# Shaping an antibody against a Methylobacterium DUF6894 protein

The surface this antibody covers has three parts: a helix with both polar and hydrophobic side chains, a loop rich in acidic residues, and a small nonpolar patch on a strand. It belongs to a DUF6894 family protein from an unclassified Methylobacterium.

Target sequence: MPLYFFDVYDGIMQLDEEGTECADLQAARLVAKQLLPNIARDELSQSADSHIYAVVVSDADHCPVYTVSLTVIGLWIIR

The binder is an antibody Fv, made of a heavy (VH) and a light (VL) variable domain.

Starting sequences: VH: EVQLVESGGGLVQPGGSLRLSCAASGFQLIVYYIHWVRQSPGKGLEWVARINDVLGRIRYADSVKGRFTISADTSKNTAYLQMNSLRAEDTAIYYCSRSWLKPQSPLDYWGQGTLVTVSS VL: DIQMTQSPILLSASVGDRVTITCRASQDISSDLAWYQQRTNGSPRLLIYSASTLQSGVPSRFSGSRSGTDFTLTISSLQPEDEADYYCQQNYSSRLTFGAGTKVEIK

Structure prediction before any mutation:
């Protein structure tokens, strides 16, 4: 099965050096979509009001082939 | 509250088998590695194995390769260590612990441990 | 595997003393080192990660530093509750390894 890499951004880009075998790019995309909300859920209460979470999927040659992100913008509403 | 609770330890003869469980609560296994670390009076702390089930990532210490199998059931939020062909040197308190999926994350929460005694 | 050499094995000190424990890696591990405390009959507890970052909820008297492959845990003013075993651990490799431990006793 092809090897894919799942880099995580949560303010700092953290490179996946191990990789994961996925059947194809659609399987890797589903993994990235599964990871992203759980990363955000575990870190959101500790993060700043403006923050970006992302997963970047790269193929075996380390070429980016897919990305998914969540953006958090917290604002005080002034009356 | 994050908790890890080990169970399944006990007394077993050499060559025997045991299955340990690590029940997790307060977090989802999906974005964590679950580790087994054992502690014995003569050897201190020794890392045994780790798993992330979603990414299919499993690693074993050389001392247990071929004898121990780590697994996880994400739907039950529980990890397992199947220990076969047990030896006297496997006698230890077995802890489960977690590390965040990001590279180089520490073991930030530990269970209370379960005692495994391998003796004739 | 990466070996972690920890010293001293045993350290006796008085309340209020500055205590230093060292750990040497057998190769470069960047700053990928953690320190754990284990009290009698307790489980390990994370104190320091990434060599010098204090874990949430850990008293500020604990600090960590790195010089090359030498790592140091310092307790600036020893308290009675700090009597415990202390372990370093590298997580540079996915095959984690621990130091042999340092027992800290109160005189």

A script picks the swaps, and each candidate is built from and compared with the current lead, the best design so far. All structures and outcomes here come from computation, not from laboratory measurement. Numbering runs sequentially along each chain, and antibody residues carry a VH or VL label.

At the start, VH forms the interface. Its first binding loop, CDR-H1, lies against the target helix, CDR-H2 presents arginines to the acidic loop, and CDR-H3 reaches both.

## 1. VH L101I

VH Leu101, in CDR-H3, only grazes Leu35 on the target helix. Replacing it with isoleucine is predicted to strengthen binding greatly, and this candidate becomes the current lead.

The isoleucine touches Leu35 just as lightly. Elsewhere, VH Val31 gains packing against target Leu35, and VH Leu55 shifts its packing from target Thr20 to Phe6. Branching closer to the backbone may help the loops settle onto these hydrophobic residues, though the swapped residue's own contacts do not explain so large a gain.

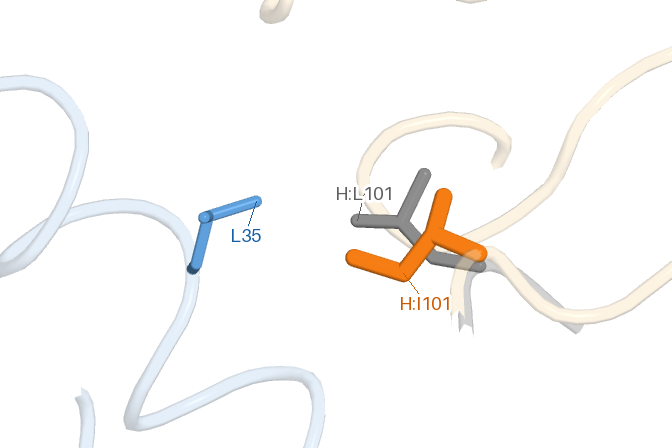
VH L101I beside target Leu35, with the old side chain in gray, the new one in orange and target residues in blue. The close-ups each come from a single predicted structure, whose polar contacts are dashed; the description keeps to bonds found in a majority of the models.

## 2. VH K102N

VH Lys102, next along CDR-H3, forms salt bridges with target Asp10 and Glu43 and rests against Gln14. With asparagine here, the candidate is a poorer predicted binder and is set aside.

Asparagine makes neither bridge and only brushes Gln14. VH Tyr33 and Trp100 gain hydrogen bonds to target Glu18 and Gln14, respectively, but VH Tyr32 and Trp100 lose contacts with target Asp42. This short polar side chain seems to offer too little in exchange for what lysine provides.

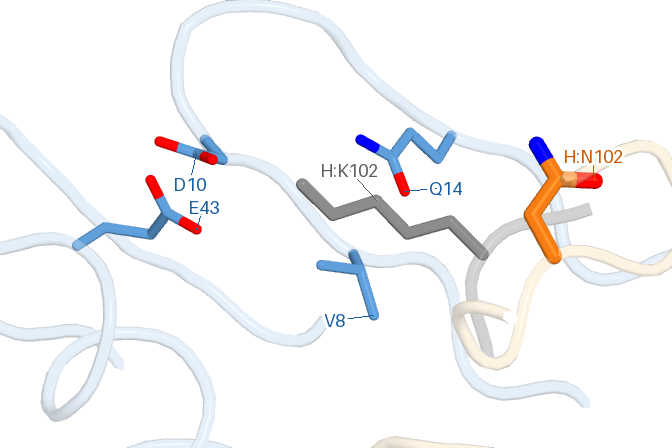
VH K102N with target Val8, Asp10, Gln14 and Glu43.

## 3. VH R57S/K102G

VH Arg57, in CDR-H2, forms a salt bridge with target Asp16, lies against Glu18, and hydrogen-bonds to Thr20 and the Gly19 backbone. It becomes serine, while VH Lys102, the partner of target Asp10 and Glu43, becomes glycine. The pair is predicted to weaken binding severely, so the lead stands.

The model finds no reliable placement for this candidate. Serine is probably too short to replace arginine's network, and glycine may loosen CDR-H3, but the two effects cannot be separated.

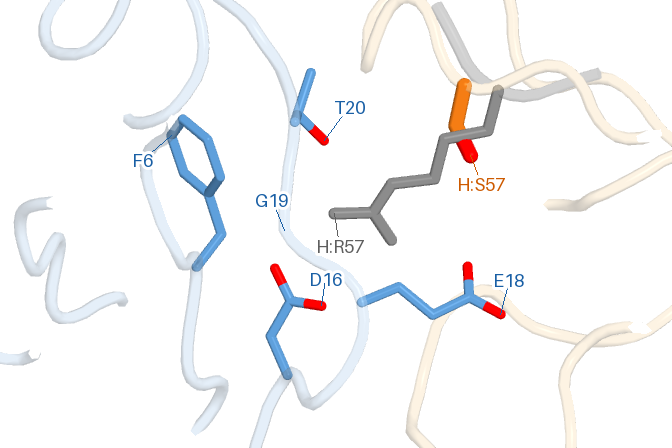
VH R57S with target Phe6, Asp16, Glu18, Gly19 and Thr20.

## 4. VH K102R

This swap keeps the positive charge with which VH Lys102 engages target Asp10 and Glu43. The candidate is predicted to bind more weakly, and the lead keeps its lysine.

Arginine makes the same salt bridges and also lies against target Gln14, so the contacts do not explain the loss. Its bulkier tip may fit less comfortably, suggesting that charge alone is not what this position needs.

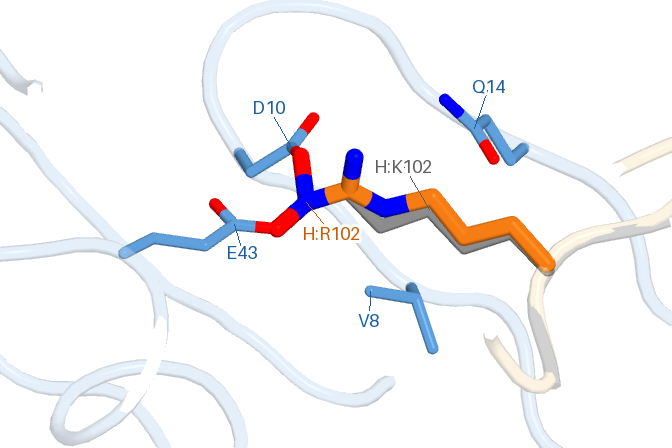
VH K102R with target Val8, Asp10, Gln14 and Glu43.

## 5. VH Q28S/I30G

Two CDR-H1 residues shrink: VH Gln28, which leans on target Arg41, and VH Ile30, which sits against target Asn38. The combination is strongly disfavored by the calculation and is dropped.

VH Ser28 hydrogen-bonds to target Asn38 and Arg41 and adds a backbone hydrogen bond with Asp42. However, VH Gly30 hardly reaches the helix, and packing is lost between VH Val31 and target Leu35 and between VH Trp100 and target Asp42. The new polar contacts apparently cannot compensate for a looser fit.

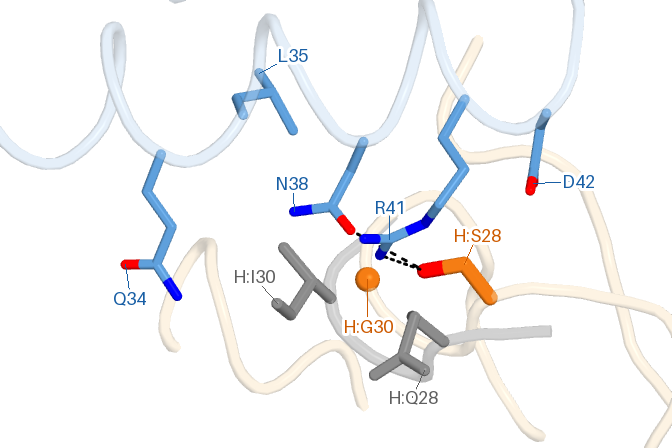
VH Q28S/I30G with target Gln34, Leu35, Asn38, Arg41 and Asp42.

## 6. VH I30S/P103W

Serine replaces VH Ile30 against target Asn38, and tryptophan replaces VH Pro103, a CDR-H3 residue that skims target Gln14 and Leu15. Together they are predicted to diminish binding, and neither is kept.

The serine stays against Asn38 and hydrogen-bonds to it, while the tryptophan makes only glancing contact with target Leu15, Glu17 and Glu18. Target Leu35 now meets VH Val54 instead of VH Val31. Losing hydrophobic bulk at the helix could be the cost, as could losing proline's rigidity.

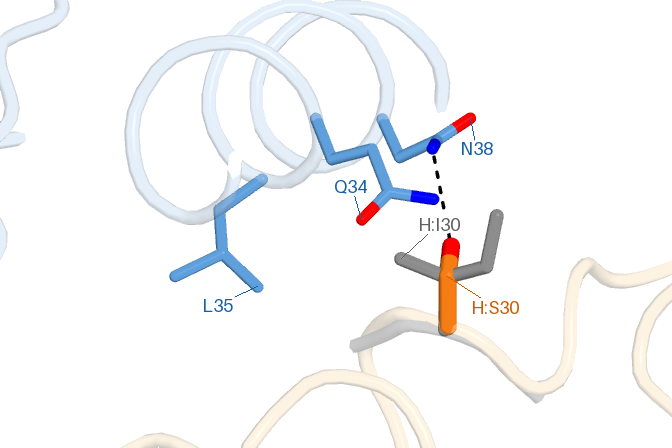
VH I30S with target Gln34, Leu35 and Asn38.

## 7. VH V31Q/R57D

VH Val31, nestled against target Leu35 and Asn38, becomes glutamine, and VH Arg57, which spans the acidic loop, becomes aspartate. The result is a far poorer predicted binder, leaving the lead unchanged.

No trustworthy bound arrangement emerges. Aspartate would bring negative charge close to target Asp16 and Glu18, making repulsion a likely cause. The longer, polar glutamine may also sit badly against the helix.

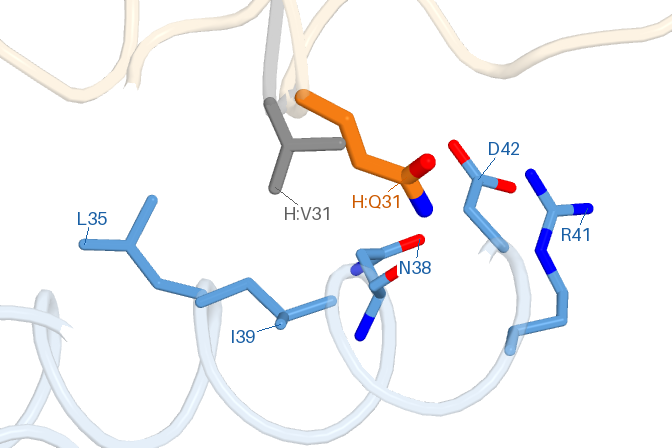
VH V31Q laid onto the earlier design's pose, with target Leu35, Asn38, Ile39, Arg41 and Asp42.

## 8. VH R50I/P103V

Isoleucine replaces VH Arg50, which forms a salt bridge from CDR-H2 to target Glu18, and valine replaces VH Pro103 at the edge of target Gln14 and Leu15. These swaps are predicted to weaken binding and are not carried forward.

The isoleucine has no stable contact with the target, the valine touches as lightly as proline does, and VH Leu55 loses its packing with target Phe6. The missing salt bridge is a plausible cause, although the proline swap may contribute.

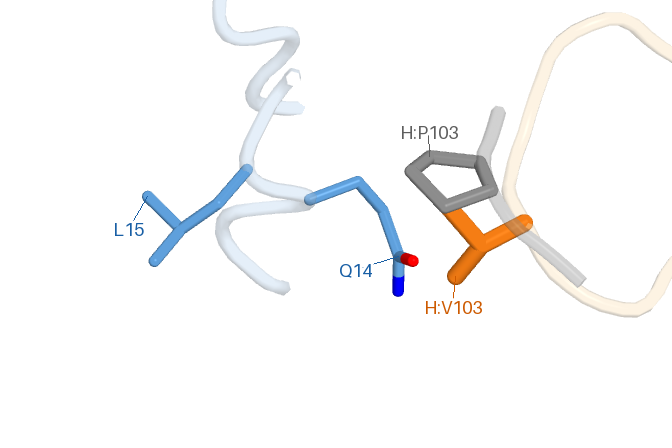
VH P103V with target Gln14 and Leu15.

## 9. VH V54S/R57N

Both swaps fall in CDR-H2, where VH Val54 rests on target Gln34 and VH Arg57 engages target Asp16, Glu18, Gly19 and Thr20. With serine and asparagine in their places, the candidate is predicted to bind much more weakly and is discarded.

The modelled complex is too uncertain to read contacts from. Every candidate lacking VH Arg57 shares this fate, which points to a need for its reach and charge, though each also carries a second swap.

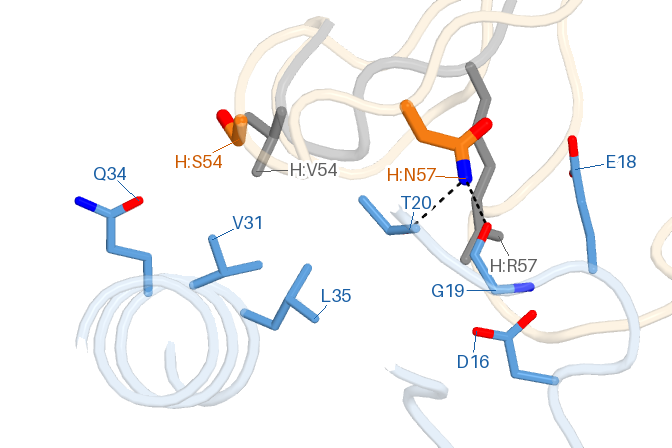
VH V54S/R57N with target Asp16, Glu18, Gly19, Thr20, Val31, Gln34 and Leu35.

## 10. VH Q28S/Q104H

VH Gln28, against target Arg41, again becomes serine. Alongside it, histidine replaces VH Gln104, a CDR-H3 residue with no lasting target contact. The pair is predicted to boost binding and gives the new lead.

VH Ser28 hydrogen-bonds to target Asn38, while VH His104 lies against target Glu17 and hydrogen-bonds to it. VH Pro103 also settles onto Glu17, and VH Leu55 reaches target Leu35. Engaging another acidic residue probably helps, though either swap could drive the gain. The result also suggests that glycine is the main liability in candidate 5.

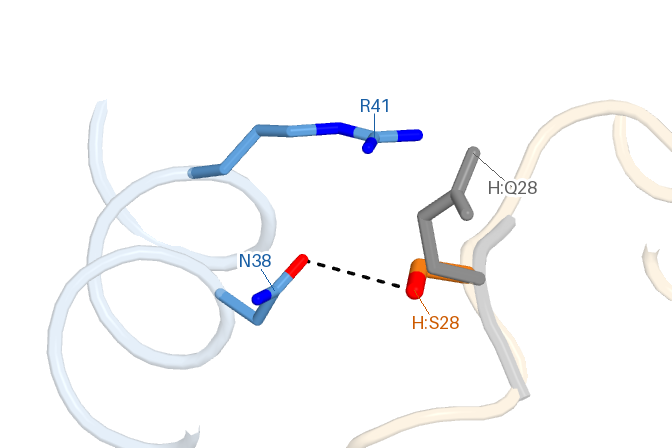
VH Q28S with target Asn38 and Arg41.

## 11. VH V54F/K102N

Phenylalanine replaces VH Val54 on target Gln34, and asparagine replaces VH Lys102 and its bridges to target Asp10 and Glu43. This candidate is disfavored by the calculation, so the lead holds.

The ring covers target Val31, Gln34 and Leu35, and the asparagine hydrogen-bonds to target Gln14. Yet VH Ile30 and Val31 lose their packing with Leu35, and VH Tyr32 loses its hydrogen bond to target Asp42. The ring may simply displace existing contacts, while K102N is already unfavorable alone in candidate 2.

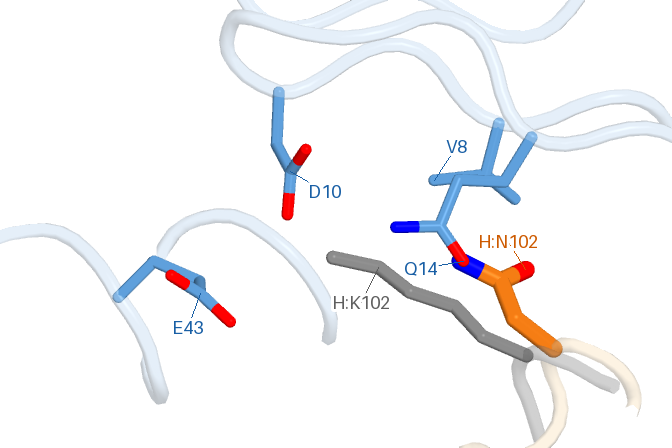
VH K102N with target Val8, Asp10, Gln14 and Glu43.

## 12. VH F27M

VH Phe27, in CDR-H1, makes only faint contact with target Arg41. Swapping it for methionine leaves predicted binding about the same, and the lead retains phenylalanine.

Methionine touches Arg41 just as faintly. This peripheral position appears to accept either hydrophobic side chain.

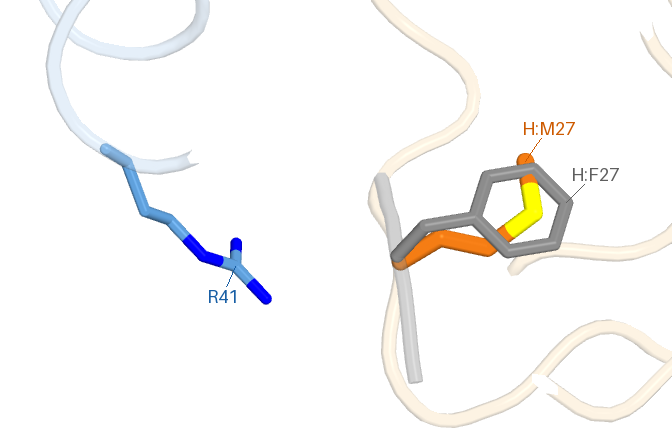
VH F27M with target Arg41.

## 13. VH I30G/H104R

In the current lead, VH Ile30 lies across target Gln34, Leu35 and Asn38, and VH His104 hydrogen-bonds to target Glu17. Changing them to glycine and arginine yields a poorer predicted binder, which is not kept.

Arginine forms a salt bridge with Glu17, but glycine scarcely meets the helix, and VH Val31 again loses its packing with target Leu35. As in candidate 5, stripping away the isoleucine side chain probably leaves the helix less well covered.

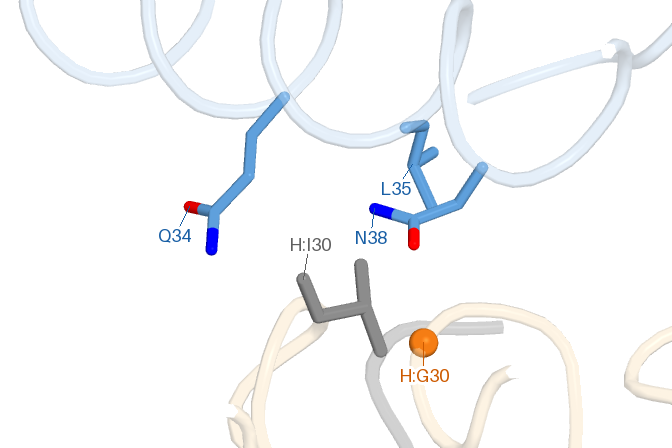
VH I30G with target Gln34, Leu35 and Asn38.

## 14. VH H104R

Here the only swap is arginine for VH His104, the partner of target Glu17. Predicted binding is essentially unchanged, and histidine stays in the lead.

The salt bridge to Glu17 forms, but packing is lost between VH Pro103 and Glu17 and between VH Leu55 and target Leu35. These changes may cancel out. Because this swap is neutral alone, I30G is the likely source of the loss in candidate 13.

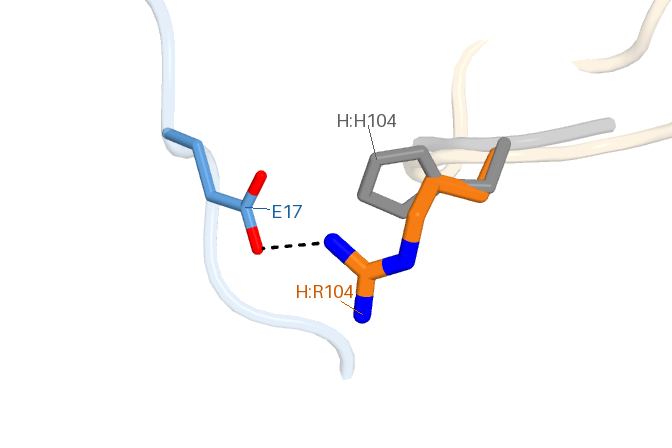
VH H104R with target Glu17.

## 15. VH S99Q/K102T

In CDR-H3, glutamine replaces VH Ser99, which has no consistent target contact, and threonine replaces VH Lys102, which bridges to target Asp10 and Glu43 and touches Gln14. The candidate is predicted to bind more tightly and takes over as the lead.

Threonine gives up both salt bridges and fits against target Val8 and Gln14, while VH Leu55 loses its packing with target Leu35. The glutamine makes no stable contact. Threonine's methyl group may suit Val8 in a way that asparagine and arginine do not, but the glutamine could also help by shaping the loop, and neither swap is tested alone.

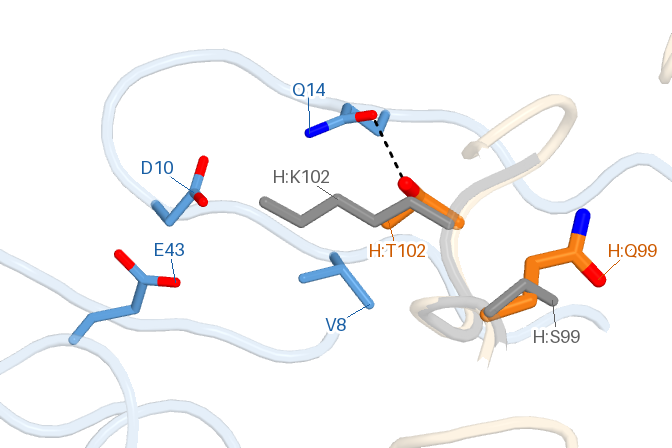
VH S99Q/K102T with target Val8, Asp10, Gln14 and Glu43.

## 16. VH I30V/Y33A

In CDR-H1, valine replaces VH Ile30 on target Gln34, Leu35 and Asn38, and alanine replaces VH Tyr33, which just brushes target Glu18. The pair is predicted to diminish binding sharply and is left behind.

Valine keeps the same helix partners, while alanine has no firm contact. VH Arg57 loses its packing with target Gly19, and VH Trp100 gains a hydrogen bond to target Gln14. These modest shifts do not account for the large drop. The tyrosine ring may brace neighboring loops, although the valine cannot be ruled out.

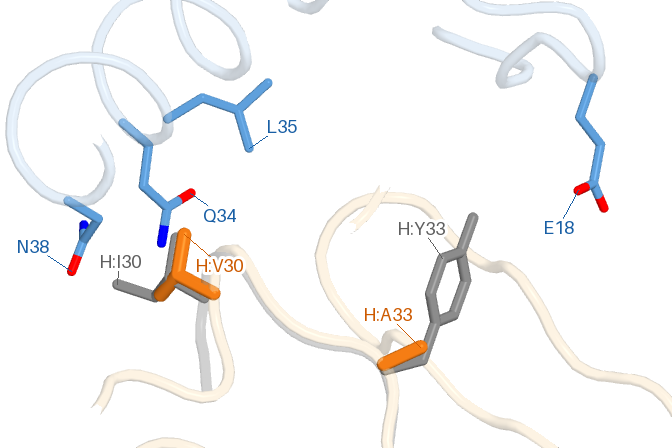
VH I30V/Y33A with target Glu18, Gln34, Leu35 and Asn38.

## 17. VL N91S

VL Asn91, in CDR-L3, has no persistent contact with the target. Serine here makes no appreciable difference to predicted binding, so the lead stays as it is.

The serine does not engage the target either, consistent with an interface carried by VH.

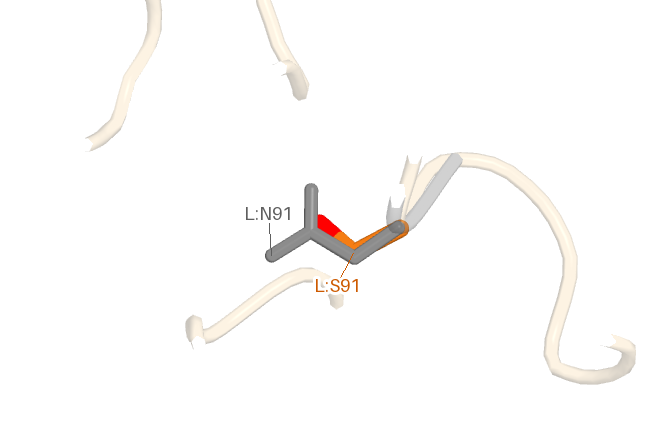
VL N91S, with no target residue close enough to be drawn.

## The final design

Candidate 15 is the best overall, carrying VH Q28S/S99Q/L101I/K102T/Q104H and an unchanged VL. It is a far better predicted binder than the start, and its interface is modelled with confidence.

Final sequences: VH: EVQLVESGGGLVQPGGSLRLSCAASGFSLIVYYIHWVRQSPGKGLEWVARINDVLGRIRYADSVKGRFTISADTSKNTAYLQMNSLRAEDTAIYYCSRQWITPHSPLDYWGQGTLVTVSS VL: DIQMTQSPILLSASVGDRVTITCRASQDISSDLAWYQQRTNGSPRLLIYSASTLQSGVPSRFSGSRSGTDFTLTISSLQPEDEADYYCQQNYSSRLTFGAGTKVEIK

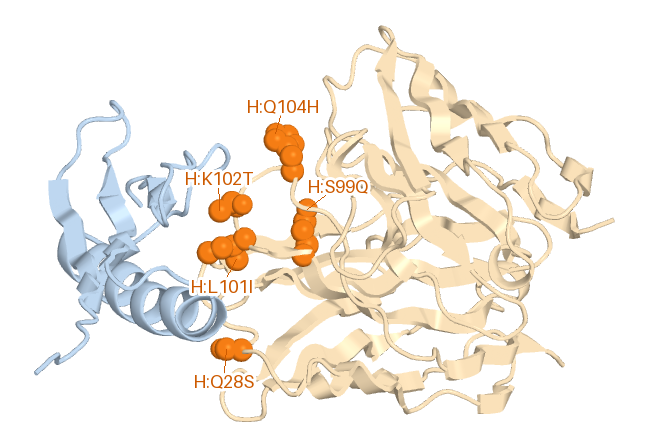
The whole final complex, with the target in pale blue, the binder in pale orange and side chains that differ from the start as orange spheres.

## What this target wants from a binder

At the acidic loop, the predictions favor positive charge and hydrogen bonding. VH Arg57 appears central, linking target Asp16, Glu18, Gly19 and Thr20, while VH Arg50 and Arg59 pair with Glu18. Histidine or arginine at VH 104 serves target Glu17 about equally well.

Along the helix, they favor branched hydrophobic side chains at VH 30, 31 and 54, with VH Trp100 against target Ile39 and Asp42. VH Ser28 and Tyr32 add hydrogen bonds to target Asn38 and Asp42, and isoleucine is strongly preferred to leucine at VH 101. On the strand, VH Leu55 covers target Phe6, and a compact threonine at VH 102, favored together with VH Gln99, meets target Val8.

The predictions argue against glycine at VH 30 and asparagine or arginine at VH 102. Candidates that replace VH Arg57, Arg50, Tyr33 or Pro103 also fare worse, though always with another swap present. Overall, the calculation favors keeping the CDR-H2 arginines on the acidic loop and a snug fit along the helix, and extra polar contacts do not appear to make up for losing that fit.